The binder covers a largely hydrophobic surface of TsaE, a tRNA threonylcarbamoyladenosine biosynthesis protein from Mycobacteriaceae. Strands, a helix and the surrounding loops present many leucine and valine side chains here, interspersed with acidic residues. The binder is a 63-residue minibinder with three helices. All structures and binding outcomes described here are computed predictions, not experimental measurements.

Target sequence: MAEYSLRSGAVICERVEDTVALGSRLGEQLRAGDVVVLSGPLGAGKTVLAKGIAVAMDVDGPVISPTYVLARVHLPRRLGTPAMIHVDVYRLLDHRDADLVGELDSLDLDTDLAEAVVVMEWGAGLAECLAARHLDIRLERVRYSDVRIATWQWVCSRDRP

Starting binder sequence: SPKTPEEQYQDFIKGQTREQALKRLARVEQEAVERSGSPKKAAFIRLIVQVLFLQVEKALDAR

Backbone model:
Amino acid sequence: MAEYSLRSGAVICERVEDTVALGSRLGEQLRAGDVVVLSGPLGAGKTVLAKGIAVAMDVDGPVISPTYVLARVHLPRRLGTPAMIHVDVYRLLDHRDADLVGELDSLDLDTDLAEAVVVMEWGAGLAECLAARHLDIRLERVRYSDVRIATWQWVCSRDRP
Amino acid sequence: SPKTPEEQYQDFIKGQTREQALKRLARVEQEAVERSGSPKKAAFIRLIVQVLFLQVEKALDAR
Repeated sequence: MAEYSLRSGAVICERVEDTVALGSRLGEQLRAGDVVVLSGPLGAGKTVLAKGIAVAMDVDGPVISPTYVLARVHLPRRLGTPAMIHVDVYRLLDHRDADLVGELDSLDLDTDLAEAVVVMEWGAGLAECLAARHLDIRLERVRYSDVRIATWQWVCSRDRP
Repeated sequence: SPKTPEEQYQDFIKGQTREQALKRLARVEQEAVERSGSPKKAAFIRLIVQVLFLQVEKALDAR
């Protein structure tokens, strides 16, 4: 049984659908201005979890790994709900191009951060400066299987208003 | 196979002092913000560069 707490929890995701479902359940808690940090090794299911979040937020798709782009904006399908901005910090230091200014300049972002949820892959340890609260989610792969262990924690700089 | 994040950050700081590496990031941020032409894009650039500062500091501590 999945363990749901307001501030933290852990669950075993035996199948891809479980990872998507977790993303959806956690995504239902998100508000404009929130930051989600997804951590875990390459192939751990971070993008699959981001798909679940996108489902809960009812944003346009598709949600795919940002292979050659730093960030993708997913607009809401419903009026008055936040956009999802999917960021992959891992790709900022691409080996073929060490020009970080060029990478940052290539961003095609004209979305107000206060009106969006930022979902950030590889941004662990950073979000206290970015939002009044953030959701840390970590995925770990069980050796020699498709099973994932997901843990999450809401982190607030102060008590919520 | 591609480099791990840790390998990429170690490559970024290779041969640099802590001060040099952090000043390099500060200059990257300044130039990227100046090019952005948009307060919203500049805000994203600052957010992303804050992530880079913390990751580079972690890499400096680990070498």

Each round makes one or more changes to the parent, which is the best design up to that point.

## Round 1: Leu52Met

Leu52Met, in helix 3, is predicted to be neutral, and the parent is kept. Leu52 rests against target Leu92. Methionine is similarly hydrophobic, but the variant cannot be placed reliably, so its contacts are unknown.

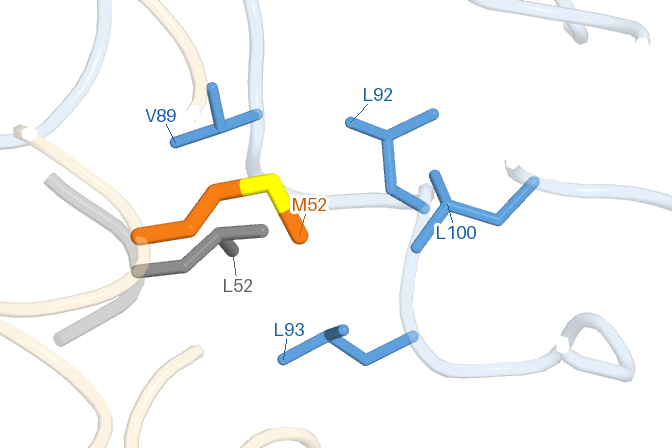
Leu52Met near target Val89, Leu92, Leu93 and Leu100, with the old side chain in gray, the new one in orange and target residues in blue. Only one of the repeated predictions is pictured each time, with dashes for its possible hydrogen bonds; some don't hold up in repeat predictions, and the text doesn't count them.

## Round 2: Leu54Val

With Leu54Val, also in helix 3, the modelled interaction gets stronger, and the change is carried forward. Both side chains touch target Leu126, while binder Val51 loses its contact with target Val89. These contacts do not explain the gain.

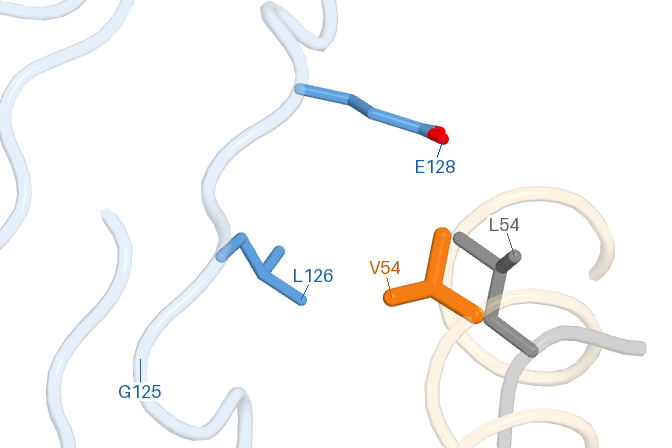
Leu54Val beside target Gly125, Leu126 and Glu128.

## Round 3: Val51Gln

Val51Gln is predicted to impair binding and is dropped. Val51, in helix 3, lies against target Met120 and Leu130. A polar amide probably suits these nonpolar neighbours poorly, although there is no dependable model of the variant complex.

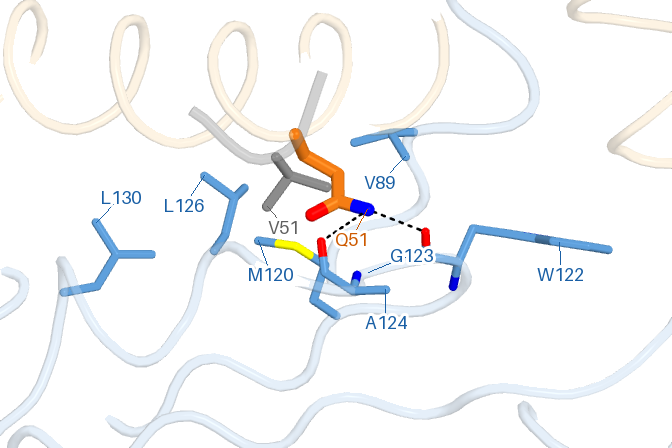
Val51Gln among target Val89, Met120, Trp122, Leu126 and Leu130.

## Round 4: Ile45Thr

Ile45Thr gives a poorer predicted binder, so isoleucine stays. Either residue at this helix 3 position meets target Leu104. Threonine is smaller and carries a hydroxyl, which probably makes it a less effective cover for the leucine.

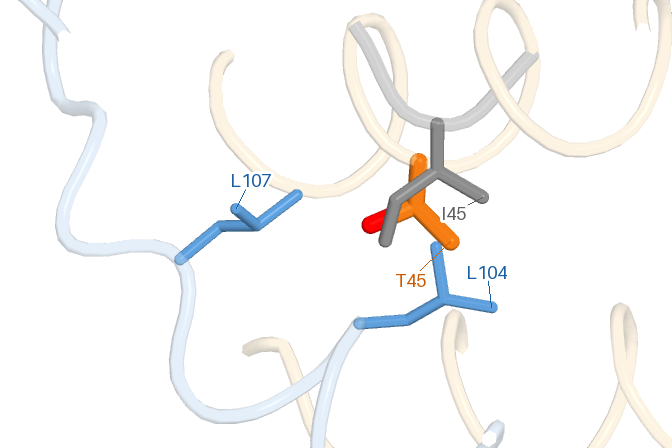
Ile45Thr next to target Leu104 and Leu107.

## Round 5: Arg24Val/Lys41Phe

Arg24Val/Lys41Phe is predicted to weaken binding greatly and is discarded. In the parent, Arg24 of helix 2 forms a salt bridge with target Asp97. Lys41 of helix 3 forms another with target Asp105 and hydrogen bonds to the backbone of Asp105 and Leu107. The variant's placement is uncertain, but neither nonpolar replacement can make such bonds. The share of each change in the loss is unresolved.

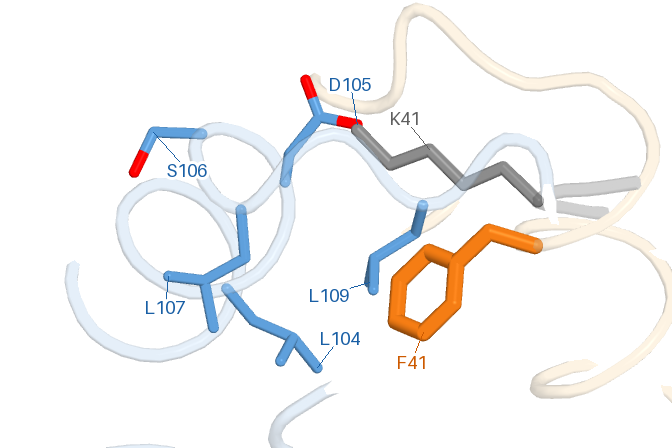
Lys41Phe with target Leu104, Asp105, Ser106, Leu107 and Leu109.

## Round 6: Lys40Asn

Lys40Asn, early in helix 3, is predicted to improve binding and enters the parent. Lysine forms a salt bridge with target Asp110 and touches Thr111 and Asp112. Asparagine stays against this loop and hydrogen bonds to both the side chain and the backbone of Asp110. Binder Ser38 also gains a hydrogen bond to Asp110, and binder Ala43 reaches target Leu113. The shorter side chain seems to allow a closer fit that outweighs the lost charge pair.

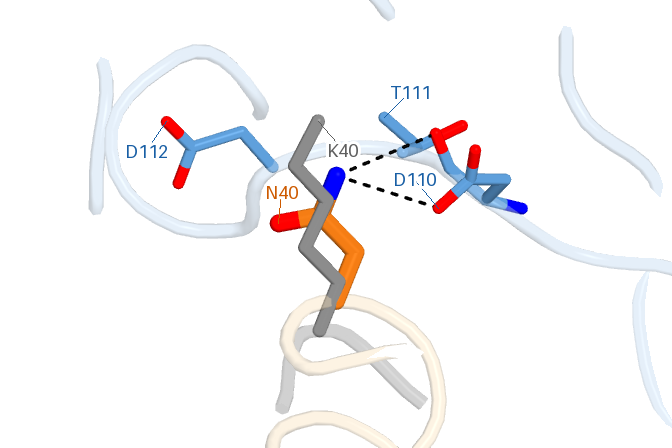
Lys40Asn at the target loop of Asp110, Thr111 and Asp112.

## Round 7: Phe44Asp/Val51Trp

The modelled interaction gets much weaker with Phe44Asp/Val51Trp, and both helix 3 changes are rejected. Phe44 occupies a hydrophobic pocket of target Ala71, Ile85, Val87, Leu107, Leu109 and Leu113, where aspartate touches only Leu109. At position 51, tryptophan gives up target Met120 and Leu130 for Val89 and the Gly123 to Gly125 stretch. The binder shifts, and its Asn40 loses the hydrogen bonds to target Asp110. A charge in the pocket, excess bulk at position 51, or both could be responsible.

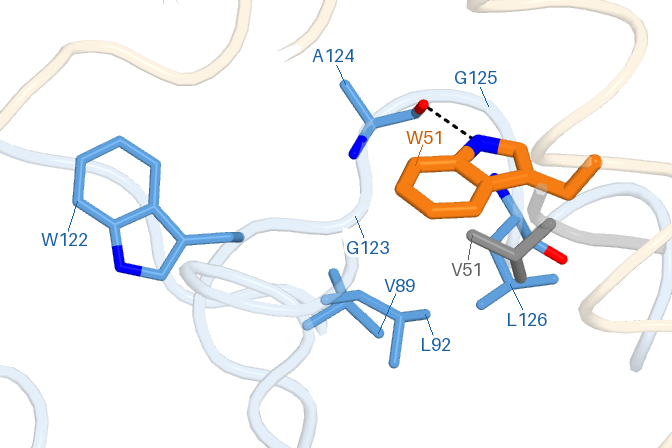
Val51Trp with target Val89, Leu92 and Trp122 through Leu126.

## Round 8: Asn40Ala/Gln50Ala

Asn40Ala/Gln50Ala, in helix 3, is predicted to be deleterious and is not kept. Ala40 only grazes the target loop, and the hydrogen bonds from binder positions 38 and 40 to target Asp110 disappear. Gln50 leans on target Leu130, whereas Ala50 just brushes Leu126. The lost polar network is a plausible cause, but reduced packing may also contribute.

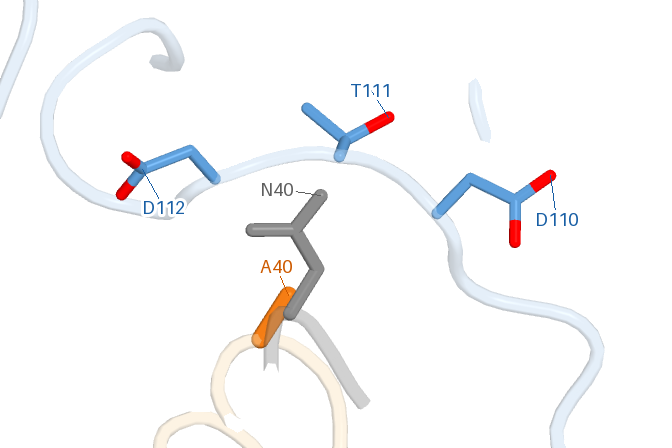
Asn40Ala facing target Asp110, Thr111 and Asp112.

## Round 9: Glu31Phe

Glu31Phe, in helix 2, leaves predicted binding about the same, and the parent stands. Both residues contact target Val101. Elsewhere, binder Arg24 gains a salt bridge to target Asp97, while binder Arg35 loses touch with Val101. An aromatic ring here appears to offer no net advantage.

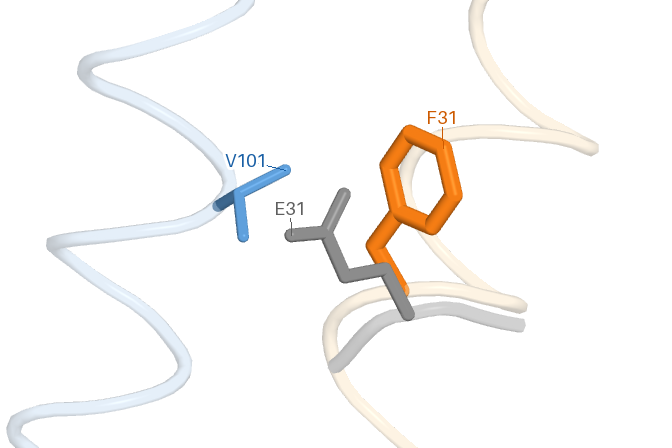
Glu31Phe beside target Val101.

## Round 10: Tyr9Ala/Phe44Leu

Tyr9Ala/Phe44Leu is a better predicted binder and becomes the parent. Tyr9, in helix 1, contacts target Leu93 and Trp122, while alanine scarcely reaches Leu93. Leu44 retains target Ile85, Leu107, Leu109 and Leu113 but not Ala71 or Val87. Binder Lys3 gains a salt bridge to target Asp94, and binder Gln8 a hydrogen bond to the backbone of target Tyr90. Removing the tyrosine may let helix 1 settle differently, or leucine may suit the pocket better; the two effects cannot be separated.

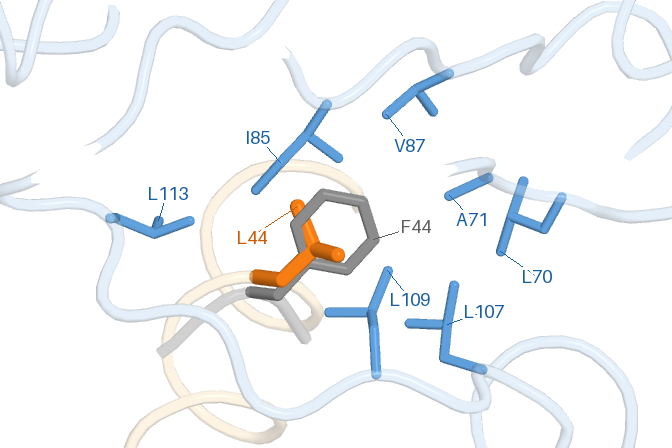
Phe44Leu among target Ala71, Ile85, Val87, Leu107, Leu109 and Leu113.

## Round 11: Phe12Tyr/Val28His

The modelled interaction is essentially unchanged by Phe12Tyr/Val28His, which is not adopted. Tyr12, in helix 1, preserves the contact with target Leu93. His28, in helix 2, keeps target Leu100 and Val101 but loses Asp97. The salt bridge from binder Lys3 to target Asp94 also goes, with no evident net cost.

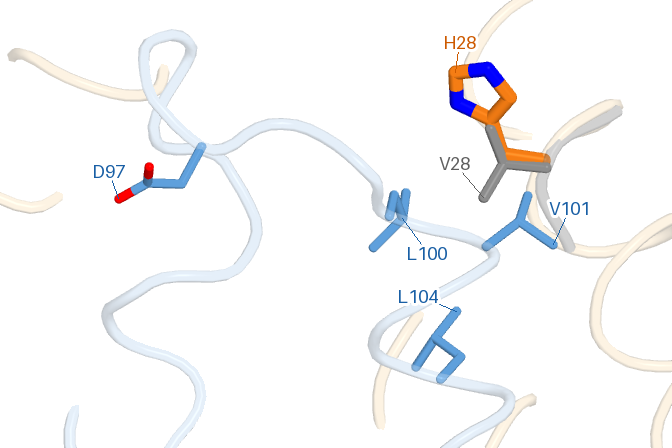
Val28His near target Asp97, Leu100, Val101 and Leu104.

## Round 12: Arg24His

Arg24His is predicted to be neutral, so arginine remains. Histidine gives up the salt bridge to target Asp97 and finds no lasting partner, while binder Lys58 gains a hydrogen bond to the backbone of target Gly125. The bridge thus seems dispensable. This points toward Lys41Phe as the costlier change in round 5, although both the parent and the replacement at position 24 differ.

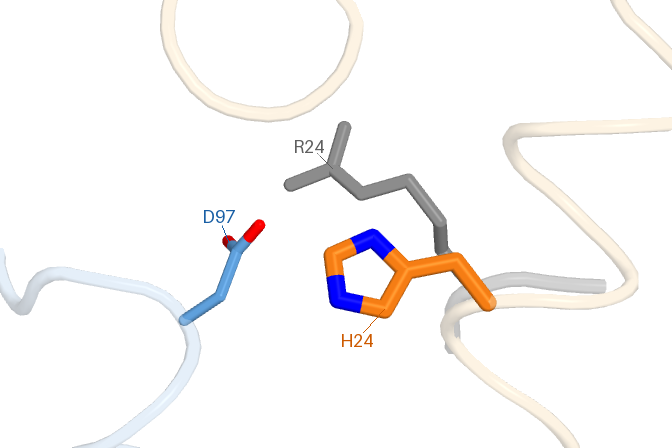
Arg24His opposite target Asp97.

## Round 13: Lys3Leu/Leu52Phe

Lys3Leu/Leu52Phe is predicted to weaken binding and is set aside. In the binder's N-terminal loop, Leu3 trades the salt bridge with target Asp94 for contact with Arg96. Phe52 keeps target Leu92 and Leu93 but loses Leu100, and binder Gln8 parts from target Arg91 and Asp94. The cost may come from lost polar contacts, from a poorly fitting ring, or from both.

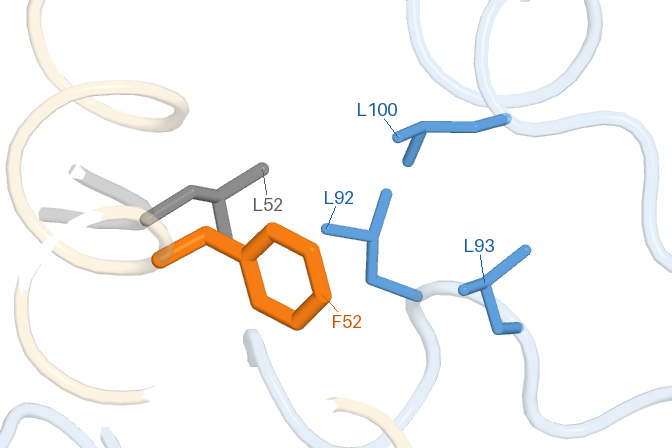
Leu52Phe with target Leu92, Leu93 and Leu100.

## Round 14: Val28Ile

Val28Ile makes no appreciable difference to predicted binding, and valine is retained. Isoleucine touches the same target residues, Asp97, Leu100 and Val101. Together with round 11, this suggests that the position accepts a larger side chain without profiting from it.

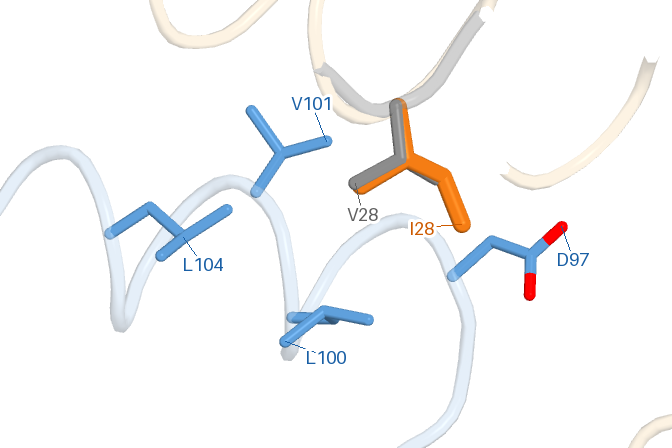
Val28Ile alongside target Asp97, Leu100, Val101 and Leu104.

## Round 15: Leu47Val

With Leu47Val, in helix 3, the modelled interaction gets weaker, and leucine is kept. Leu47 reaches target Val35, Leu113, Val118 and Met120, mostly strand residues, whereas valine touches only Leu130. The shorter side chain apparently cannot fill this hydrophobic patch.

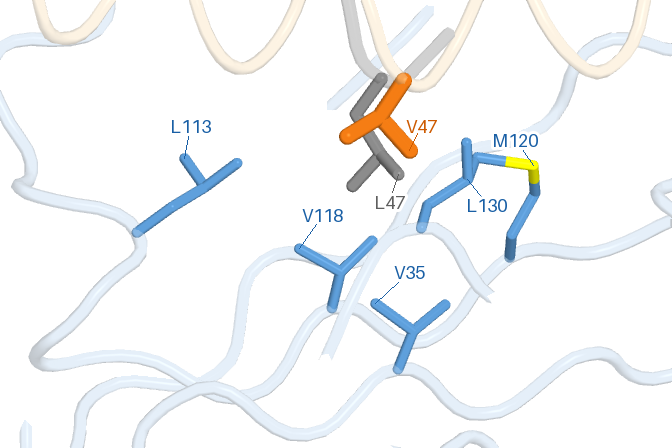
Leu47Val among target Val35, Leu113, Val118, Met120 and Leu130.

## Round 16: Glu31Gln/Lys58Arg

Glu31Gln/Lys58Arg is predicted to strengthen binding, and both changes are carried forward. Gln31 touches target Val101 just as glutamate does. Late in helix 3, Lys58 hardly reaches target Gly125, but arginine hydrogen bonds to its backbone and forms a salt bridge with target Glu128. The broad guanidinium group may account for the gain, though removing a negative charge near an acidic surface could also help, and neither change is tested alone.

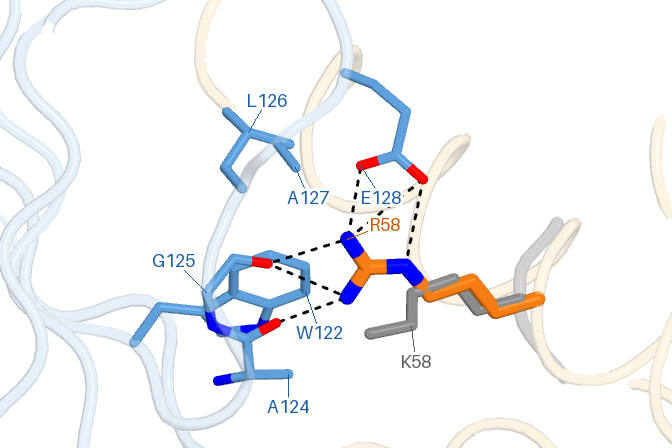
Lys58Arg near target Trp122 and Ala124 through Glu128.

## Round 17: Leu44Trp/Arg58Ser

Leu44Trp/Arg58Ser yields a poorer predicted binder and is not retained. Trp44 stays in the pocket, exchanging target Leu107 for Ile85 and hydrogen bonding to the backbone of Thr111, while binder Asn40 loses a hydrogen bond to target Asp110. Ser58 loses the links to target Gly125 and Glu128. Their absence, crowding by tryptophan, or both may explain the result.

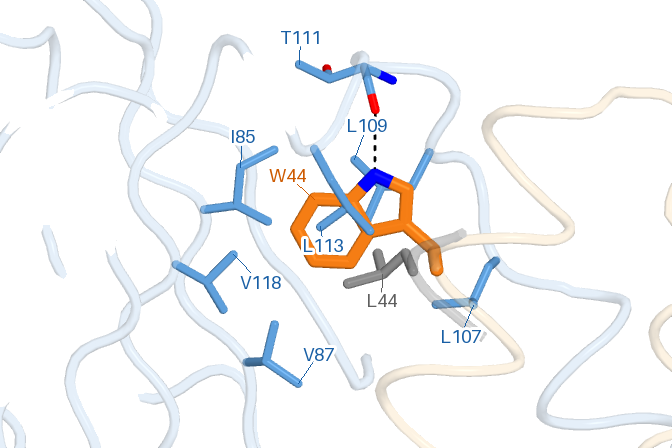
Leu44Trp among target Ile85, Leu107, Leu109, Thr111, Leu113 and Val118.

## The best design and what the target favors

The best design is the one from round 16, a far better predicted binder than the start, with a confidently modelled interface. It carries Tyr9Ala/Glu31Gln/Lys40Asn/Phe44Leu/Leu54Val/Lys58Arg.

Final binder sequence: SPKTPEEQAQDFIKGQTREQALKRLARVEQQAVERSGSPNKAALIRLIVQVLFVQVERALDAR

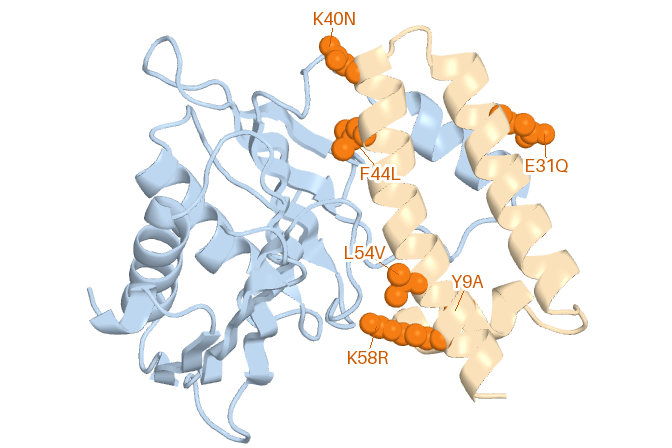
The final complex, with the target in pale blue, the binder in pale orange and side chains that differ from the start as orange spheres.

The predictions favor an aliphatic face on binder helix 3 as the core of the interface. Leu44 sits against target Leu107, Leu109, Leu113 and Val118, Ile45 covers target Leu104, and Leu47 reaches the target strands. Binder Ile48, Val51 and Leu52 continue this face. Size preferences are local: leucine is favored over valine at position 47, and valine over leucine at 54.

Around the core, the predictions favor polar side chains that engage both the target's acidic groups and its backbone. These are Asn40 at the target's Asp110 loop, Lys41 at target Asp105 and Leu107, and Arg58 at target Gly125 and Glu128, although the evidence for the last two comes from paired changes. Binder Lys3 and Gln8 add contacts around target Asp94, and alanine suffices at position 9 alongside Leu44. Helix 2 positions 24, 28 and 31 appear more permissive.

The predictions argue against polar replacements at binder positions 45 and 51 and against shortening Leu47. Less certainly, because the changes come in pairs, they also disfavor a charge at 44, tryptophan at 44 or 51, phenylalanine at 52, and the loss of the polar contacts made by positions 3, 40, 41 and 58.